# A minibinder against a CASTOR ACT domain-containing protein

The target was a CASTOR ACT domain-containing protein from Agaricomycetes.

Target sequence: MSVTREHPCLRLSVLPGVFYVRKVQEVPADVLRRIAEEPQSLLSITRTLEEISIVGQCTVEEESEGEWKCIKIAGPMPFELTGILGGLLEPLKQANIGIFAISTWNTDYCLVPKGRIEDAVVTLTQDGWFF

Starting binder: RRLYAVRFDTEDGSFTVTVARARSGSPRAFVLIIDDDDGDYDVAYAKDEDEIRELLPKQAAAILELLRENQ

The predicted pose of the binder on its target:
């Protein structure tokens, strides 16, 4: 079976709200509380030997300070599908739109600068993606 | 390529429609992005100008004027 850009699992959506990406020295207590509590549209904590990186949705009061909008691929995607994230990111790269990408078990999330989200939506539509 | 945005202020709030030409000759010839102050962010498509009028009957005149001025 060929998977086309029309397949429901490849449907794109722009998540509500504005997102931050932060590097921290320790995970803040409120972030630990939030990740333990449902619901969150996206909250990611990545720890490596070199850093702790956190992606999360701004509160309404924080939105003026947030820098990112998030495009989500609907998923779930079988792991056998290859090149899906690359196919999303390539047209954005060619349009010179900066990205921050996060993959999960089910799908991929692509953060773009909030001032570029409209351009990103049009760019992806021109490349054959559906929102 | 070119994005055209129009802000509409109504008694129920404000929203912005961004319109662009996208995939000529298809049901997605036009992309319309509707961004309201409540954080909702919607994408709609139209095959032609008549569909734009059907989707956004109160806003279409302003949108179509911008599209025609910038052909």
């Amino acid at each position: 079976m060929s998977v086309t850009r029309e397949h429901p699992c490849l449907r794109l959506s722009v998540l509500p709200g504005v997102f931050y990406v932060r590097k921290v020295q320790e995970v803040p207590a409120d972030v630990l509380r939030r990740i333990a509590e449902e619901p969150q549209s996206l909250l990611s904590i990545t720890r490596t030997l070199e850093e702790i990186s956190i992606v999360g949705q701004c509160t309404v009061e924080e939105e003026s300070e947030g820098e990112w909008k998030c495009i989500k691929i609907a998923g779930p995607m079988p792991f056998e599908l290859t090149g899906i994230l690359g196919g999303l990111l390539e047209p954005l790269k060619q349009a010179n739109i900066g990205i921050f990408a996060i993959s999960t078990w089910n799908t991929d999330y692509c953060l773009v600068p909030k001032g570029r989200i409209e351009d990103a939506v049009v760019t992806l539509t021109q490349d054959g993606w559906f929102f | 390529r070119r994005l055209y945005a129009v802000r509409f202020d109504t008694e129920d709030g404000s929203f912005t429609v961004t319109v662009a030409r996208a995939r000529s000759g298809s049901p997605r010839a036009f992309v319309l992005i509707i961004d309201d102050d409540d954080g909702d962010y919607d994408v709609a498509y139209a095959k032609d100008e008549d569909e734009i009028r059907e989707l956004l009957p109160k806003q279409a005149a302003a949108i179509l004027e911008l599209l025609r001025e910038n052909q």

All structures and outcomes here were computed by a structure prediction model, not measured, and real binding may differ.

## The loops facing the target helix

Round 1 made three binder loop substitutions, L3->M, A22->L and S26->L. As a result, predicted affinity increased greatly. M3 kept leucine's contacts with target E118, D119 and V122. L22 rested on target T125 and Q126, which alanine had only grazed, and L26 also reached Q126, although binder R28 lost a hydrogen bond to the target's W129 backbone. Covering more of the helix plausibly helped, but no single substitution can take the credit. All three entered the running best.

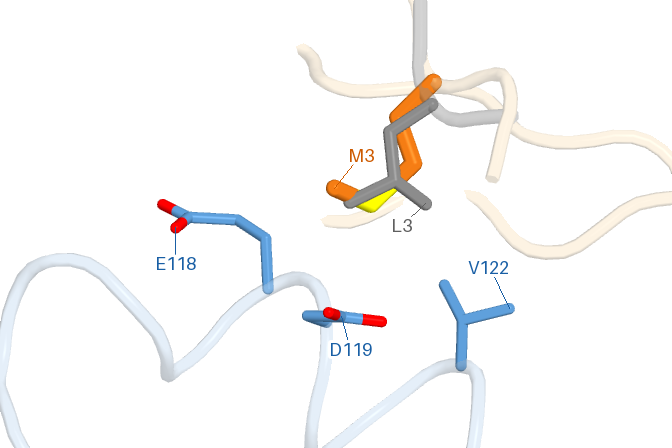
L3->M beside target E118, D119 and V122, with the old side chain gray, the new one orange and target residues blue. Only one of the repeated predictions is pictured each time, with dashes for its possible hydrogen bonds; the text goes by what most predictions agree on, which may be fewer bonds.

## The face of the binder's sheet

In round 2, V31->A left the binder about as sticky toward the target in the model. Valine, on the third strand, had touched target V122, whereas alanine found no lasting partner. Binder M3 and A20 also lost V122, while binder Y45 gained a possibly compensating hydrogen bond to target T125. The running best kept valine.

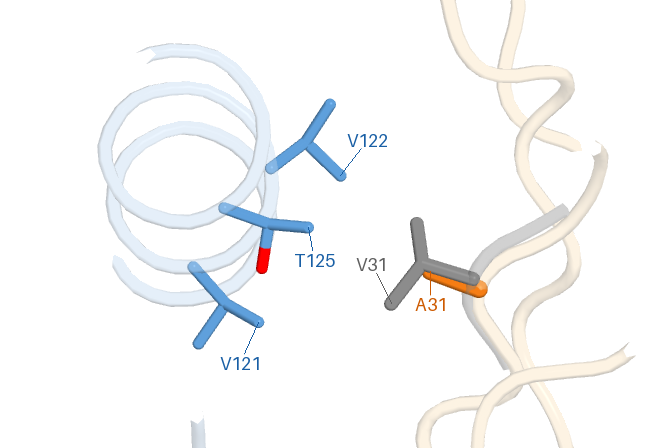
V31->A with target V121, V122 and T125.

With V43->G in round 3, predicted affinity fell sharply. This fourth-strand valine had sat against target V121 and F131, and without it the binder could not be placed reliably. Glycine offers that hydrophobic patch no side chain and tends to destabilize strands, so either effect could have been responsible.

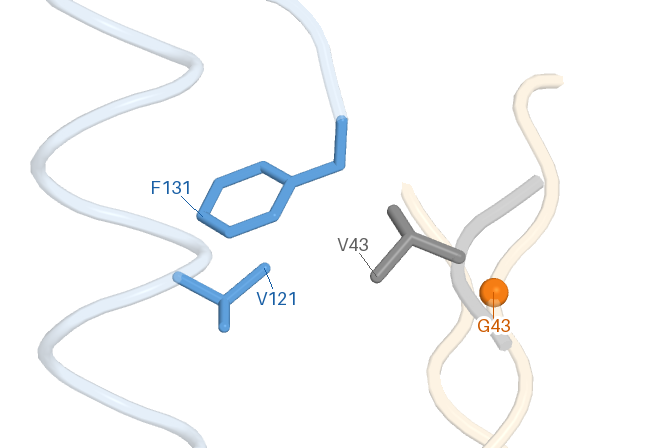
V43->G with target V121 and F131.

For predicted binding, round 4's pairing of A20->W and R28->M was harmful. On the second strand, tryptophan contacted only target V122, just as alanine had. In the loop, methionine gave up arginine's contact with target F130, and binder R1 came away from target V122 and T123. The added bulk found no new partner, though either substitution might have caused the decline.

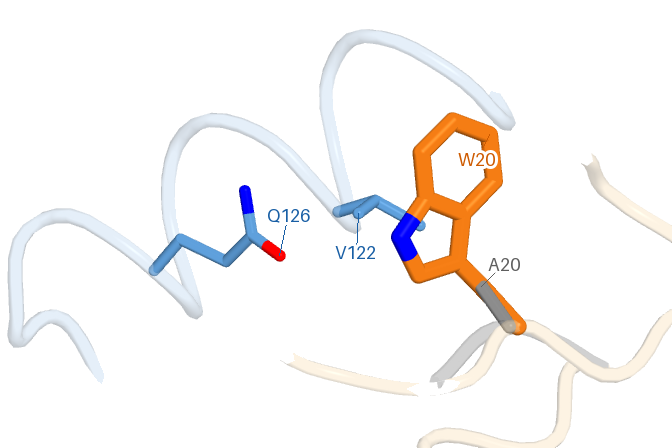
A20->W with target V122 and Q126.

Let's talk about round 5, V31->S. It hurt modelled binding badly. Where valine had met target V122, there was now no trustworthy bound arrangement to inspect. Since alanine had been tolerated, lost bulk seems an insufficient explanation. More likely, serine's hydroxyl was costly to bury against a nonpolar stretch of helix.

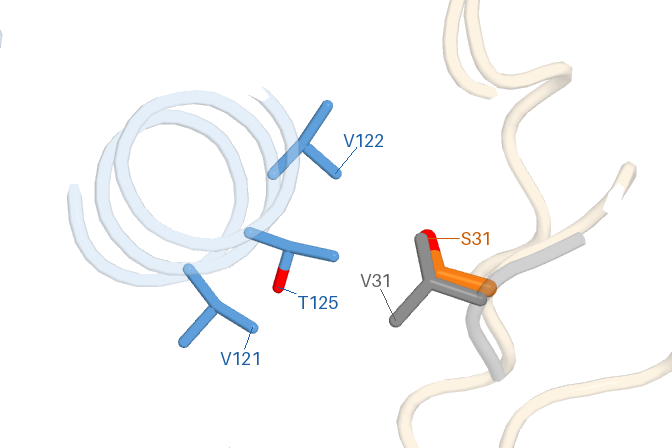
V31->S with target V121, V122 and T125.

As a result of I33->V in round 6, computed affinity increased. Valine, one carbon smaller, kept this third-strand position against target E118 and V121. Binder R21 gained a backbone hydrogen bond to target Q126, binder V31 reached target T125, and binder P27 replaced R28 against target F130. The trim may have let the sheet settle more comfortably on the helix. V33 joined the running best.

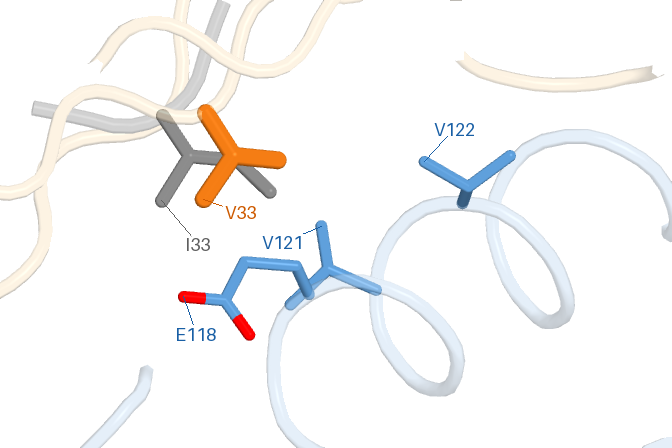
I33->V with target E118, V121 and V122.

## The loops and the binder's N-terminus

In round 7, R28->Y rendered the binder stickier in the prediction. Arginine by now had no stable partner, whereas tyrosine lay against target F130. Binder Y45 also reached F130 and hydrogen-bonded to target T125, while binder V31 shifted from T125 to target V122. A small cluster of aromatic rings probably suited the phenylalanine better than a flexible, charged chain. Y28 was carried forward.

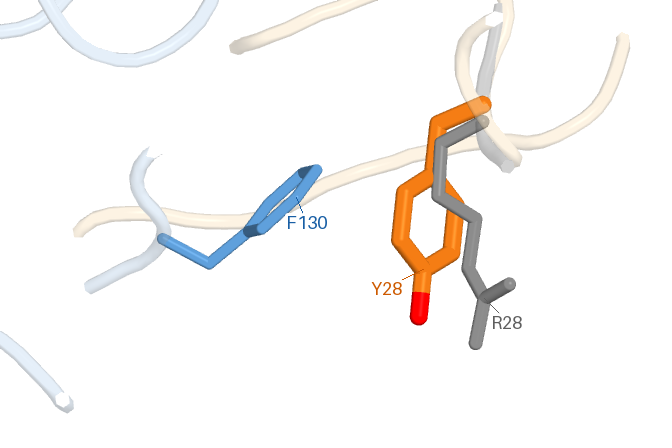
R28->Y with target F130.

With R1->D in round 8, expected affinity stayed about where it was. Arginine had merely brushed target D119, and aspartate lay against target Q126 instead. That a charge reversal mattered so little suggests the terminal charge contributed little. The running best was unchanged.

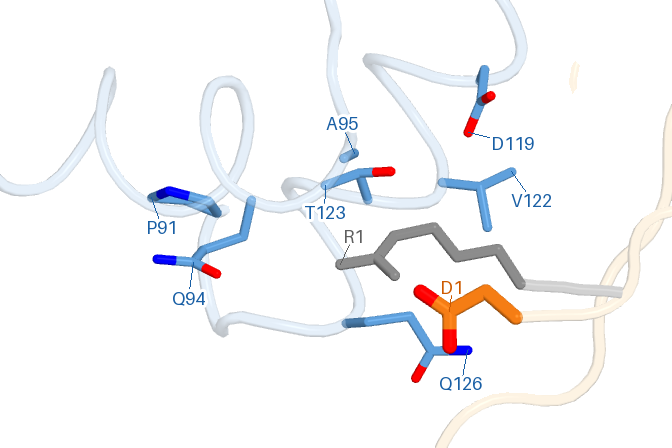
R1->D with target residues including D119, V122, T123 and Q126.

For modelled binding, R23->L in round 9 was detrimental. The loop residue kept its own backbone hydrogen bond to target Q126, but arginine's bond to the Q126 backbone gave way to simple packing. Binder R21 also lost its bond to Q126, and binder Y45 lost its bond to target T125 and its contact with F130. Arginine may have fastened the loop at the helix end in a way leucine could not, and it stayed.

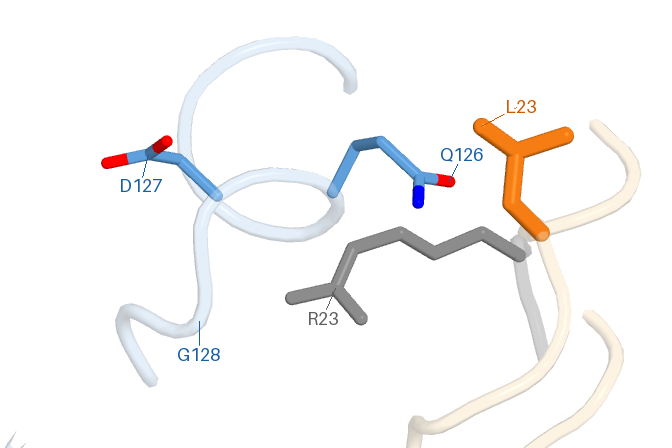
R23->L with target Q126, D127 and G128.

Consider round 10, which combined M3->I with L22->A. It severely weakened predicted binding. M3 had covered target E118, D119 and V122, and L22 target T125 and Q126, but the variant had no dependable placement. Restoring alanine may have undone part of round 1's gain, or branched isoleucine may have fitted poorly. The pair could not be separated, and neither was kept.

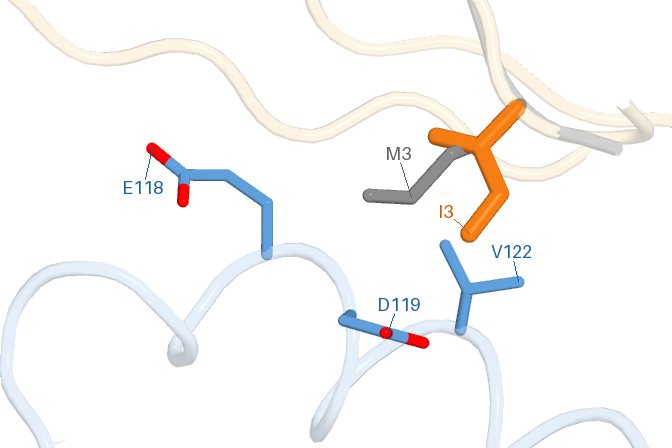
M3->I, with the variant laid onto the earlier design's pose, beside target E118, D119 and V122.

As a result of R1->Q and D35->E in round 11, predicted affinity increased. Glutamine settled on target V122, while E35, on the third strand, remained near the like charge of target E118. Binder M3 lost E118, but binder D40 gained contact with target P16 and a hydrogen bond to the G17 backbone. This hold on a target loop may explain the gain, though which substitution produced it is unclear. Both entered the running best.

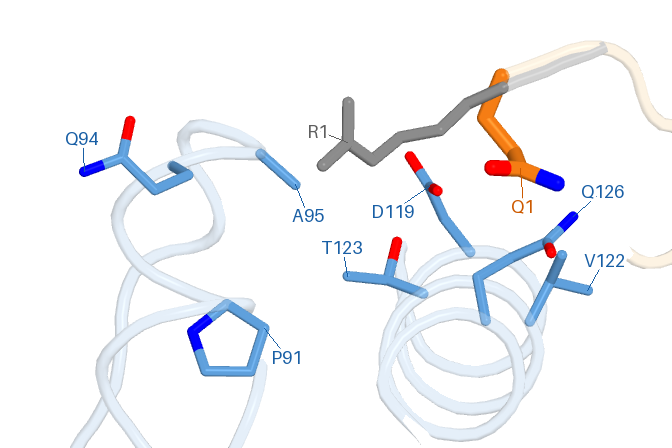
R1->Q with target residues including D119, V122, T123 and Q126.

## The third and fourth strands and their surroundings

In round 12, Y45->L made the modelled binder less sticky. Tyrosine had leaned on target T125 and F130 while hydrogen-bonding to T125 and the F131 backbone. Leucine retained only the F130 contact. This fourth-strand site apparently rewarded a ring tipped with a hydroxyl more than hydrophobicity alone, and tyrosine stayed.

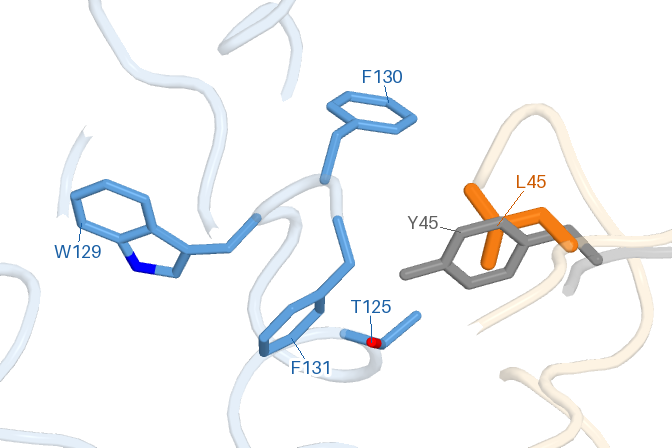
Y45->L with target T125, W129, F130 and F131.

With R21->K and V43->L in round 13, computed affinity fell steeply. Lysine preserved the backbone hydrogen bond to target Q126, and leucine still met target V121 and F131, so the local contacts did not explain the drop. Farther away, binder V31 lost target V122, and binder D40 lost target P16 and G17. The larger leucine may have shifted the sheet, although lysine cannot be excluded as a cause.

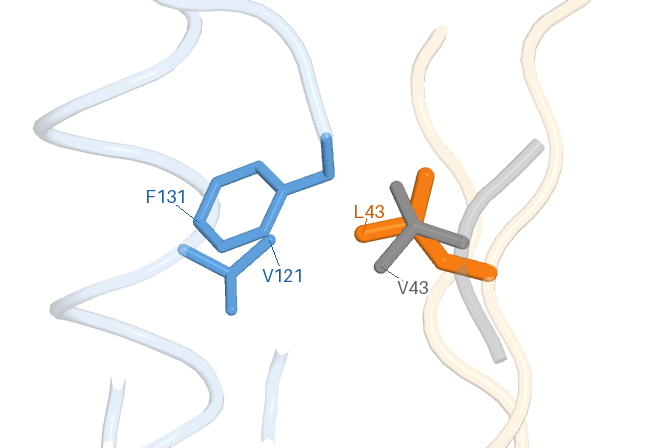
V43->L with target V121 and F131.

For predicted binding, V33->A in round 14 was harmful. Alanine lost target V121 and scarcely reached E118. Binder V31 again left target V122, and binder D40 left the target loop. A new salt bridge between binder E35 and target K69 evidently did not make up the difference. Taken with round 6, this suggested a size optimum, with isoleucine too large and alanine too small.

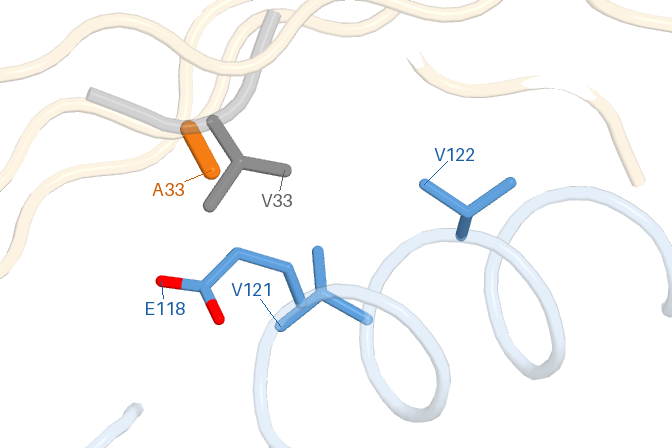
V33->A with target E118, V121 and V122.

Take round 15, Q1->N with L32->F. It left expected binding essentially unchanged. Asparagine kept the contact with target V122 and added hydrogen bonds to D119 and T123, while binder position 32 had no consistent target partner before or after. Hydrogen bonds at a chain end may gain little over those made with water. Neither substitution was adopted.

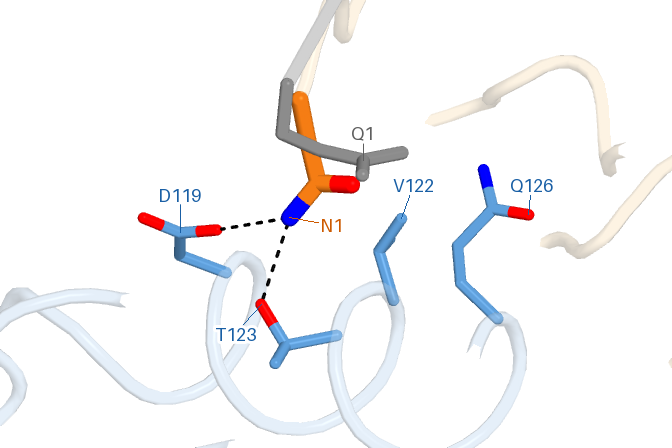
Q1->N with target D119, V122, T123 and Q126.

As a result of P27->L and Y41->W in round 16, modelled affinity decreased greatly. In the loop, leucine lost proline's contact with target F130. On the fourth strand, tryptophan still touched target V14, K69, I117 and E118, but lacked tyrosine's hydrogen bond to E118. Binder G39 also lost its backbone bond to target K69. A looser loop, an oversized ring or both could have been responsible.

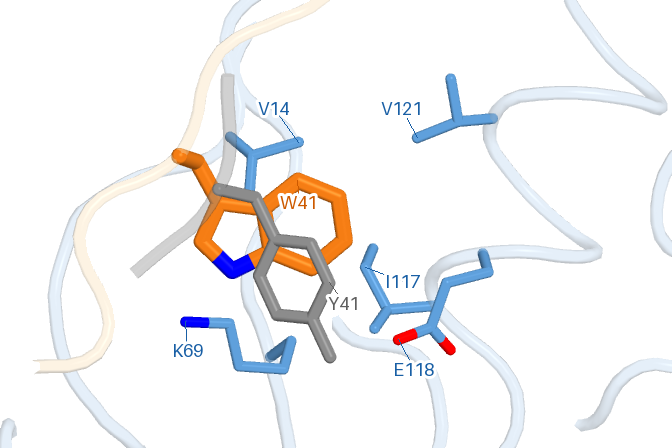
Y41->W with target V14, K69, I117, E118 and V121.

In round 17, L22->Q, V33->W and D40->M rendered the binder far less sticky in the prediction. L22 had covered target T125 and Q126, V33 had met target E118 and V121, and D40 had held target P16 and G17. The model found no convincing complex for the variant. Tryptophan at the size-sensitive position 33 is a natural suspect, but three parts of the interface changed at once.

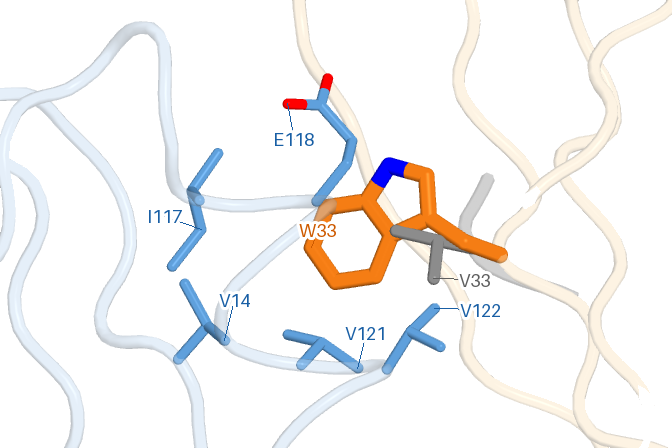
V33->W with target V14, I117, E118, V121 and V122.

## The interface as a whole

The best design overall came from round 11 and was predicted to bind far better than the start, with a confidently modelled interface. It carried R1->Q, L3->M, A22->L, S26->L, R28->Y, I33->V and D35->E.

Final binder: QRMYAVRFDTEDGSFTVTVARLRSGLPYAFVLVIEDDDGDYDVAYAKDEDEIRELLPKQAAAILELLRENQ

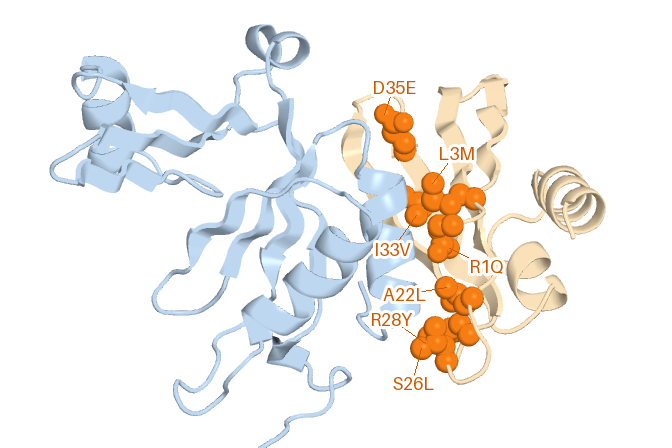
The final complex, with the target pale blue, the binder pale orange and side chains that differ from the start as orange spheres.

The predictions favored compact nonpolar side chains against the target helix around V121 and V122: valine at binder positions 33 and 43, and valine or alanine at 31. Near target F130 they favored tyrosines at binder positions 28 and 45, the latter also supplying hydrogen bonds. At target Q126 they preferred binder R23 to leucine. The best design also used M3, L22 and L26 along the helix, P27 on target F130, and D40 and Y41 near target P16 and V14, although these positions were only changed in combination.

The predictions argued against serine at binder position 31, alanine at 33, glycine at 43, and exchanging the hydrogen-bonding side chains at 23 or 45 for leucine. Every combination that added bulk at 20, 33, 41 or 43 also fared worse. In the model, this target favored a closely fitted hydrophobic sheet, bordered by aromatic rings and hydrogen bonds to its own backbone.